The target was the Type VII secretion system protein EssD-like domain-containing protein: MGLSDSGLHAKYRHNENGSLKSATAKIRTEDLGKGTSTNSSSRIFARNLGCEGDDAGHAIGNRLGGSGGKSNVFPQAPSVNRGEFRDFEGDVAESVKRGSNVIVRVVPQYDEGSTRPHSILYQARVDGSTESRIFLNPCSCNC

The starting binder was a nanobody, numbered sequentially along its chain: QVQLVESGGGLVQPGRSLRLSCAASGYDISDDVMAWYRQAPGKQRELVASITQKGRTKYADSVKGRFTISRDNGKNTVYLQMNSLKPEDTAVYYCNVVGKNYWGQGTQVTVSS

Modelled complex:
């Protein structure tokens, strides 16, 4: 894995249409709290891929060391970004604080041809044991 | 060749139940998150229910308390028990290995008087 603009050891893959295919990162204790906020460039990028009401959501969370740059954002419903997705990121952060070996993998799910994910698969491997979650990404605009 | 085959759909009256099955072949689903999605005409495909390899479930708010996802890894099969069906549950229901592009053909569920 290469370094991201936040120093995090992360790997990103994108589909040909520019949408995020997957994000994978090893999260170390020194990564916690060192992520960066989205900027105008990443917010425009997410809006062009999604719809008017979407956040530019971090795939690898800000609190986990994730970058706010284009490589690590996807169009995300605000209710998901500020709810269950954030809660799970908190659980991951707690595992890292306890000294666990943590690898996260975030895989947005798309209909054929779509640039806006309808759901997100989030996997956290904590000391060799994988926890998985699916988060819905409902569209509040004309998707 | 990987195949997911949904079955159990049909036409039913409101308040009735259906049980959907998704049988996988050519691929062992035991270590994957499995999901049921649905798509009504003119609407975006939505996640209905998911079940992780360890059995943790998640449901869309619109189906909580009415639908139950389960899996039988020995039969390489995932189920969706749909109770108290409503007209708004009318859709094609799809089974998916989440994070992989393995989809079934779908099974139609129609809830109508």
């Amino acid at each position: 894995m290469g370094l991201s603009d936040s120093g995090l050891h992360a790997k990103y893959r994108h589909n040909e249409n520019g949408s995020l295919k997957s994000a994978t990162a090893k999260i170390r204790t020194e990564d916690l709290g060192k992520g960066t906020s989205t900027n105008s460039s990443s917010r425009i990028f997410a809006r062009n891929l999604g719809c008017e009401g979407d956040d530019a959501g971090h795939a690898i969370g800000n609190r986990l060391g994730g970058s706010g740059g284009k490589s690590n954002v996807f169009p995300q419903a605000p209710s998901v970004n500020r709810g269950e997705f954030r809660d799970f990121e908190g659980d991951v952060a707690e595992s890292v604080k306890r000294g666990s070996n943590v690898i996260v993998r975030v895989v947005p799910q798309y209909d054929e041809g779509s640039t806006r994910p309808h759901s997100i698969l989030y996997q956290a491997r904590v000391d060799g044991s994988t926890e998985s979650r699916i988060f819905l990404n409902p569209c509040s605009c004309n998707c | 060749q990987v195949q997911l085959v949904e079955s159990g759909g049909g036409l039913v009256q409101p308040g009735r139940s259906l049980r959907l099955s998704c049988a996988a072949s050519g691929y062992d689903i035991s270590d994957d998150v499995m999901a049921w999605y649905r798509q009504a005409p003119g609407k975006q495909r939505e996640l209905v229910a998911s079940i992780t390899q360890k059995g943790r479930t998640k449901y869309a708010d619109s189906v909580k308390g009415r639908f139950t996802i389960s899996r039988d890894n020995g039969k390489n099969t995932v189920y969706l028990q749909m109770n108290s069906l409503k007209p708004e549950d009318t859709a094609v229901y799809y089974c998916n290995v989440v994070g992989k592009n393995y989809w079934g053909q779908g099974t139609q569920v129609t809830v109508s008087s």

All structures and effects on binding described here came from computation rather than experiment.

Round 1 tried S50L+T52L in CDR2, which gave a poorer predicted binder than the starting design. The binder's S50 had rested against target I134, and its T52 against target S132. Two leucines may have been too bulky along this strand, but the variant had no reliable pose, and neither substitution could be blamed individually.

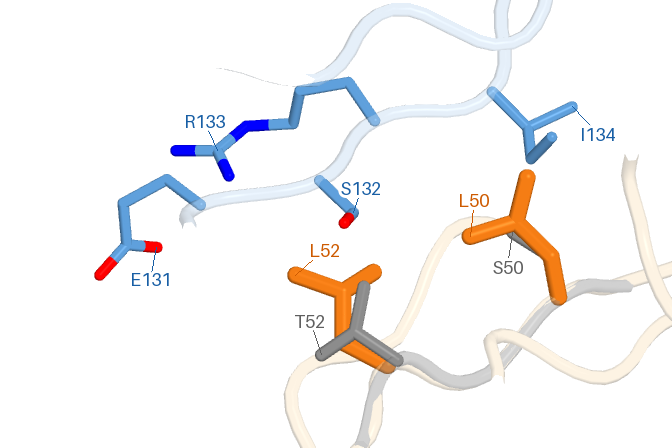
S50L+T52L laid onto the parent's pose near target S132 and I134, with old side chains in gray, new ones in orange and target residues in blue. Here and below, any dashes link polar atoms that lie close in one sampled model; the discussion ignores those that don't recur across predictions.

In round 2, K54R in CDR2 also made a poorer predicted binder. The lysine had hydrogen-bonded to target S129 and the T130 backbone and formed a salt bridge with E131. Arginine kept the positive charge, and without a dependable model of the complex, the cost of so conservative a change went unexplained.

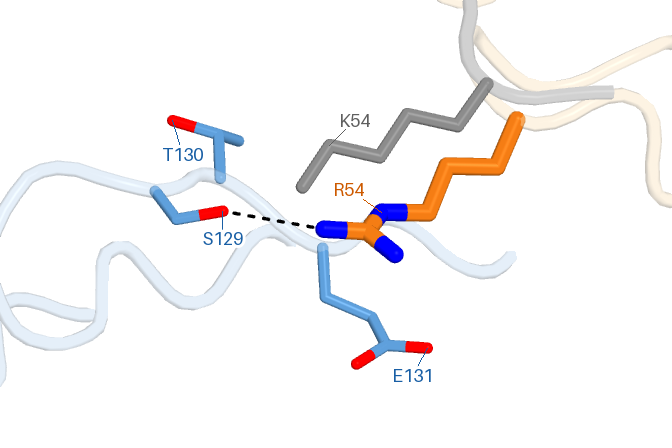
K54R beside target S129, T130 and E131.

Round 3 combined K54R+G99P, and the result was again a poorer predicted binder than the parent. In CDR3, the backbone of G99 had hydrogen-bonded to target Q109. Proline restricts the backbone and lacks an amide hydrogen, but the variant could not be placed with confidence, and K54R had already been unfavorable alone, so this said little about the proline.

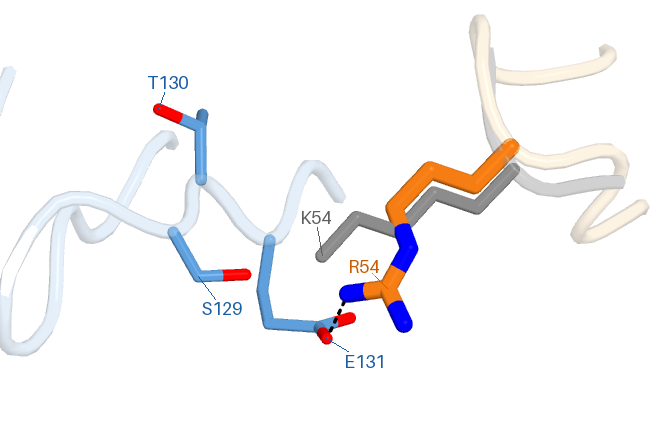
The K54R substitution of this pair, with target S129, T130 and E131.

R56M, in round 4, yielded a poorer predicted binder too. R56 in CDR2 had lain against target R133, bringing two positive charges close together. Methionine would have removed that repulsion, but no trustworthy pose emerged to show what was lost with it. The starting design remained the parent.

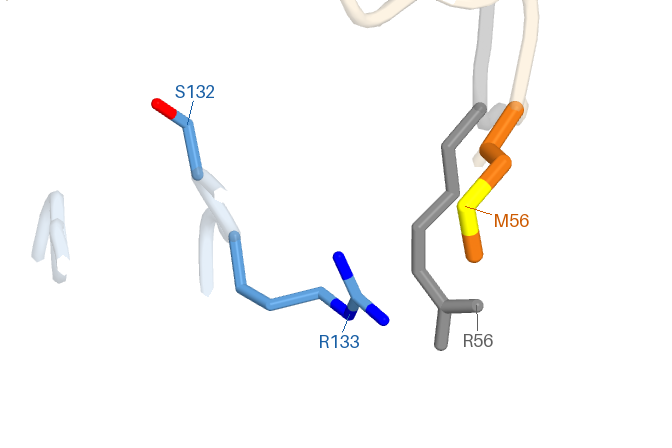
R56M near target S132 and R133.

Round 5 introduced Q53E+K54R and produced a far better predicted binder. Q53 in CDR2 had only grazed target T130 and S132, whereas E53 hydrogen-bonded to both the side chain and the backbone of S132. R54 kept the lysine's bonds to target S129, T130 and E131. Since this variant differed from that of round 2 only by Q53E, the glutamate appeared to make the difference, probably because its carboxylate anchored the loop to the target strand. Both substitutions were carried forward.

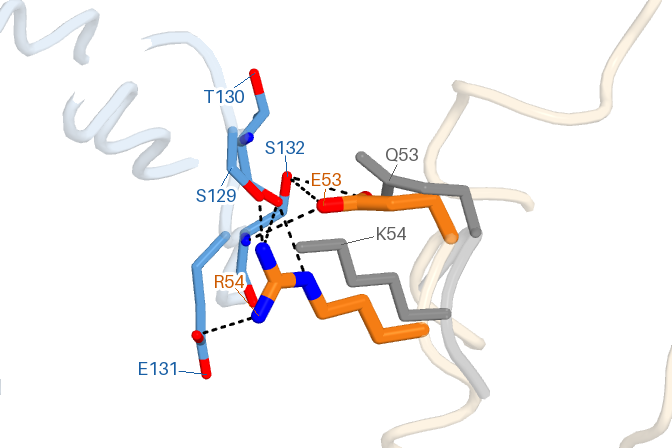
Q53E+K54R alongside target S129, T130, E131 and S132.

With G99P in round 6, the design became a better predicted binder still. The backbone hydrogen bond to target Q109 gave way to packing of the proline ring against target V107 and L121. Elsewhere, binder Q44 met target D111 and binder K58 met target L136, while the binder's Y37 and V98 lost touch with target H118 and I134, respectively. Covering nonpolar surface was plausibly worth more than the lost bond, a benefit not apparent in round 3, where E53 was absent. This design became the parent.

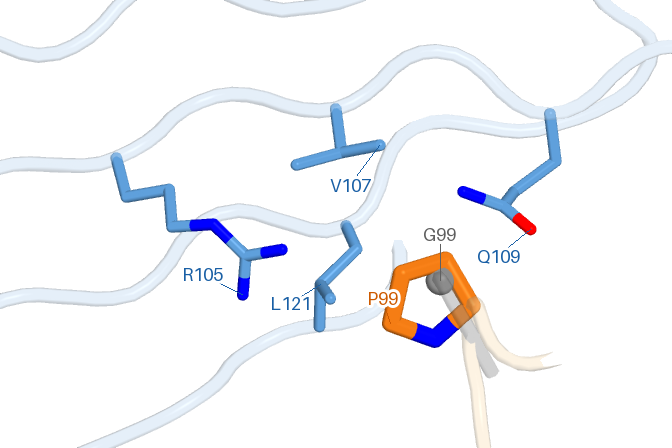
G99P with target V107, Q109 and L121.

Round 7 tested S50Q, a far poorer predicted binder. The glutamine sat against target I134 as the serine had, adding length but no hydrogen bond. The binder's Q44, T52 and K58 lost contacts with target D111, S132 and L136, respectively, although its framework residues Y37, R45 and L47 gained others. An amide without a partner may have been costly here, but this mixed exchange did not explain the size of the drop.

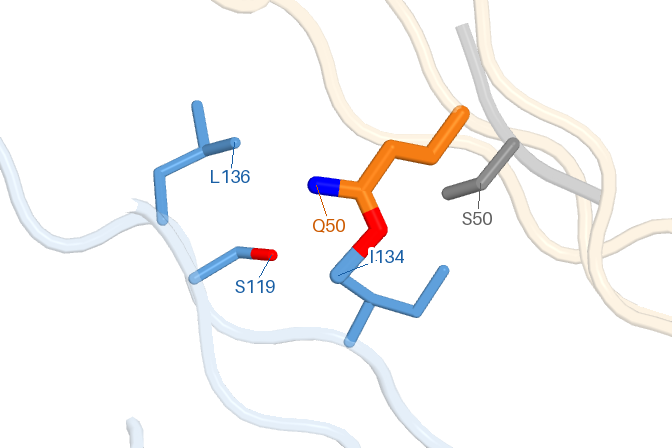
S50Q near target S119, I134 and L136.

The charge reversal R56E, in round 8, made a much poorer predicted binder. Glutamate might have been expected to pair with target R133, yet no credible pose was found. Both replacements for the binder's arginine had now fared badly, suggesting that its packing, or some role in shaping CDR2, outweighed the nearby like charge.

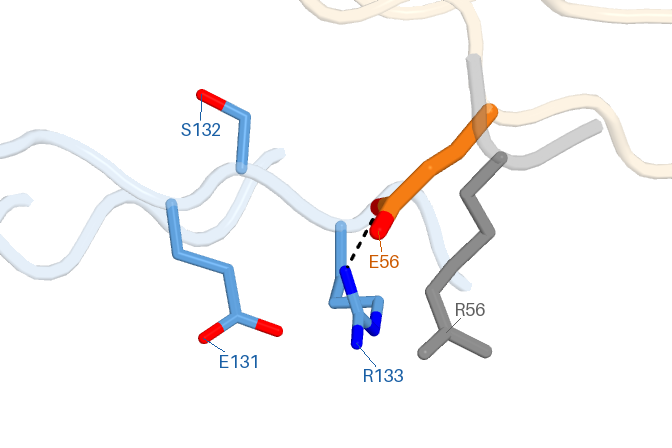
R56E beside target E131, S132 and R133.

In round 9, E53S+R54N gave a far poorer predicted binder than the parent. E53 had held target S132, while R54 had bonded to target S129 and T130 and formed a salt bridge with E131. The shorter, neutral replacements probably could not reproduce that network, although the pose was too uncertain to confirm this or to separate their effects.

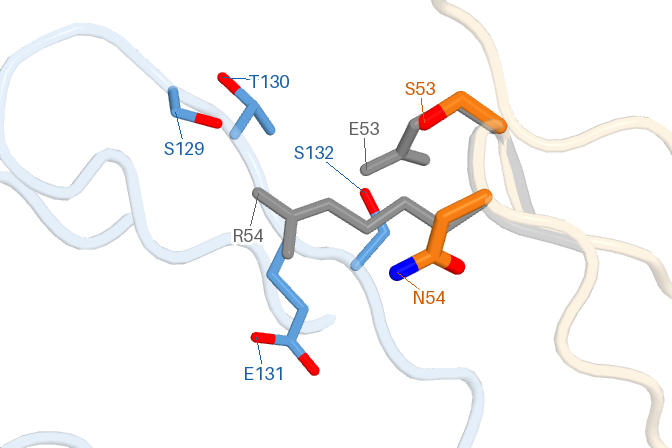
E53S+R54N laid onto the parent's pose, with target S129 through S132.

Round 10 brought V98P in CDR3, and with it a much poorer predicted binder. Valine had packed against target Q109 and L121, whereas proline only brushed Q109 and I134. The neighboring P99 also lost target V107, and binder K58 lost target L136. In this pose, consecutive prolines apparently kept the loop from settling onto the target.

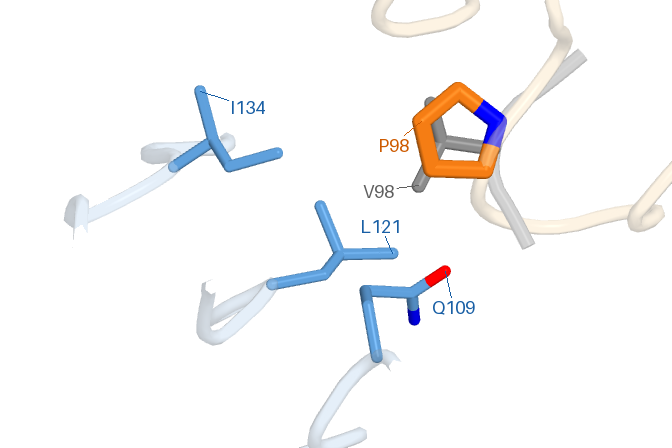
V98P with target Q109, L121 and I134.

V98F in round 11 was likewise a far poorer predicted binder. The aromatic ring reached target Q109 and I134 but gave up L121. Binder V33 in CDR1 came away from L121 as well, and the binder's Q44 and K58 lost their packing on target D111 and L136. The larger side chain seemed to fit this patch badly despite being hydrophobic, and the round 6 design stayed the parent.

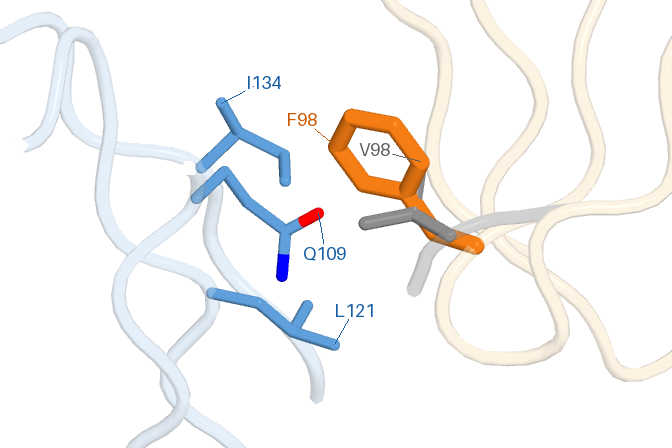
V98F with target Q109, L121 and I134.

Round 12 paired S50Q+V98P, which made a better predicted binder. The nanobody shifted on the target, so that Q50 now hydrogen-bonded to the backbone of target I134 as well as packing against that residue, and P98 lay against target L121 and I134. In the framework, Y37 gained a hydrogen bond to target S119, and Q44 traded its contact with target D111 for a bond to the C139 backbone. Binder V33 moved from target L121 to S132, which binder T52 left.

Each substitution alone had been strongly unfavorable on the same parent, so the gain belonged to the pair. Together they presumably favored an orientation in which the amide found a partner and the proline found a surface. This design became the parent.

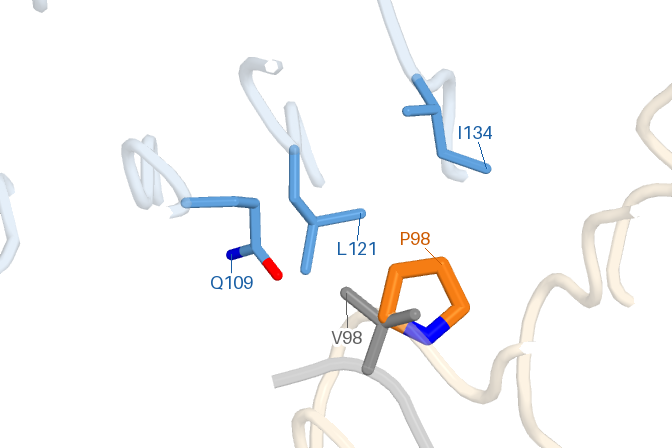
The V98P substitution of this pair, with target Q109, L121 and I134.

E53F+P98L followed in round 13 and was a far poorer predicted binder. The phenylalanine side chain could not replace the glutamate's hydrogen bonds to target S132, even if it relieved a like-charge approach to target E131. Leucine, meanwhile, removed the ring that had fitted against target L121 and I134. Either loss could have mattered, and there was no reliable pose to help distinguish them.

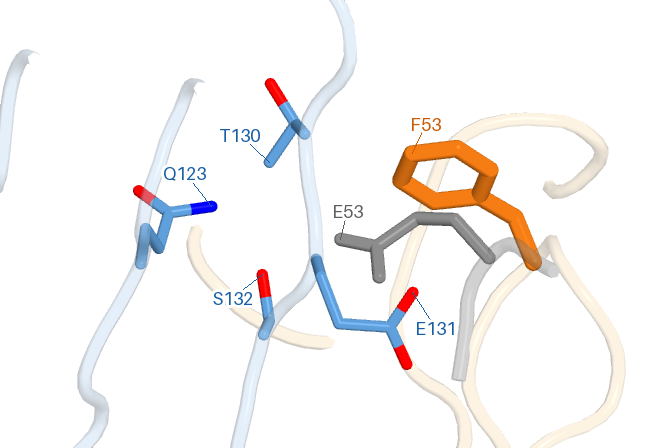
E53F laid onto the parent's pose near target T130, E131 and S132.

In round 14, Q50W+P99I produced a much poorer predicted binder. W50 packed against target S119 and I134 but lacked the glutamine's backbone hydrogen bond, while I99 kept target L121 and also reached R105. The pose moved, breaking the bonds from binder Y37 to target S119 and from binder Q44 to target C139, although some earlier contacts returned. The added bulk may have displaced the arrangement reached in round 12, with the share of each substitution unknown.

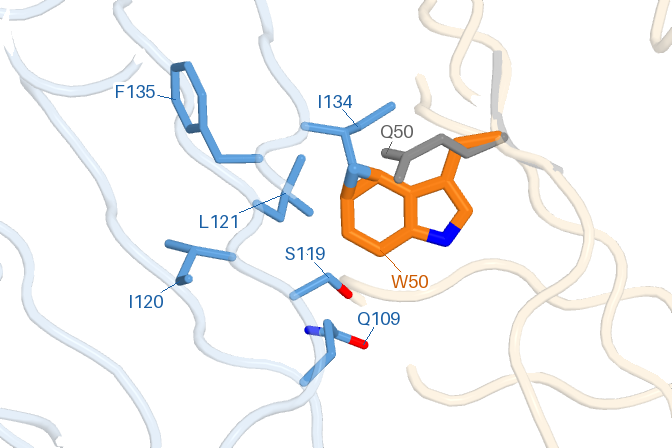
Q50W near target S119, L121 and I134, with the parent laid onto the variant's pose.

Round 15 tried T52S+N101Y, a far poorer predicted binder than the parent. S52 kept the hydrogen bond to target E131 but, lacking threonine's methyl group, no longer packed against it. In CDR3, N101 had scarcely reached target Q109, whereas Y101 hydrogen-bonded to the backbone of target Y110. Binder R56 gained packing on E131, but in the framework Q44 lost its packing on target C139 and R45 its bond to target H118. Those losses may have outweighed the gains, though they did not clearly account for so large a drop.

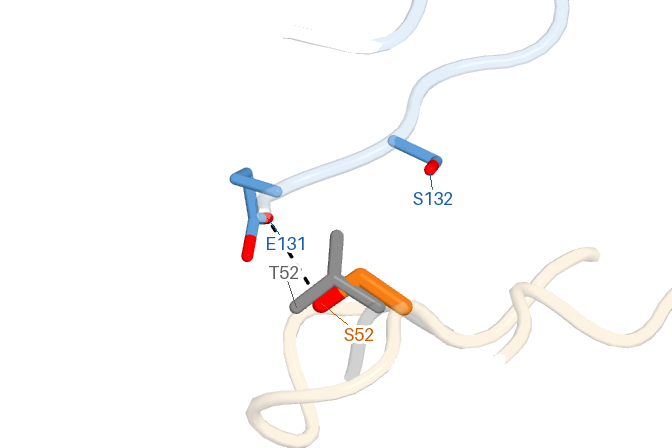
T52S beside target E131 and S132.

The best design overall was that of round 12, carrying S50Q+Q53E+K54R+V98P+G99P, and it was a far better predicted binder than the start: QVQLVESGGGLVQPGRSLRLSCAASGYDISDDVMAWYRQAPGKQRELVAQITERGRTKYADSVKGRFTISRDNGKNTVYLQMNSLKPEDTAVYYCNVPPKNYWGQGTQVTVSS

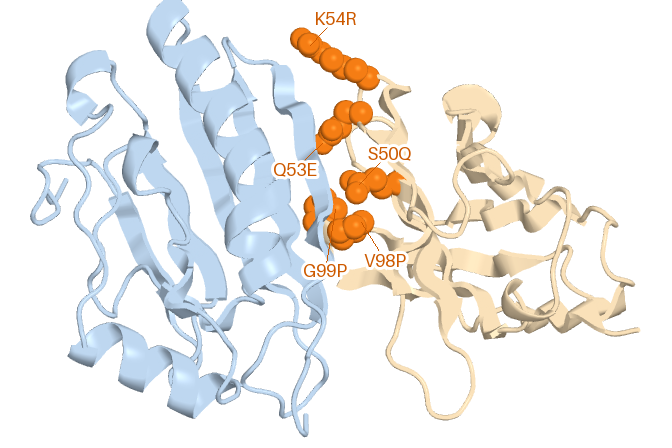
The whole final complex, with the target in pale blue, the binder in pale orange and side chains that differ from the start as orange spheres.

The predictions favored a binder that met the target's S129 to S132 stretch with polar groups and covered L121 and I134 with compact nonpolar ones. In CDR2, that meant glutamate at 53 to bond with target S132, and a long basic residue at 54, where arginine was favorable only alongside E53 and ultimately retained just its bond to target S129. T52 and R56 were best left in place. In CDR3, proline at 99 suited target L121, while proline at 98 helped only together with glutamine at 50, which bonded to the I134 backbone. The binder's V33 and L47 added to the cover over I134, and its framework residues Y37, Q44 and R45 supplied polar contacts to target S119, C139, D111 and H118.

The predictions disfavored variants with larger hydrophobic residues at binder positions 50, 52, 53, 98 or 99, although only V98F was tested alone. They also went against short neutral residues at 53 and 54 together, against replacing R56 despite its like-charged neighbor, and against taking either half of S50Q+V98P without the other.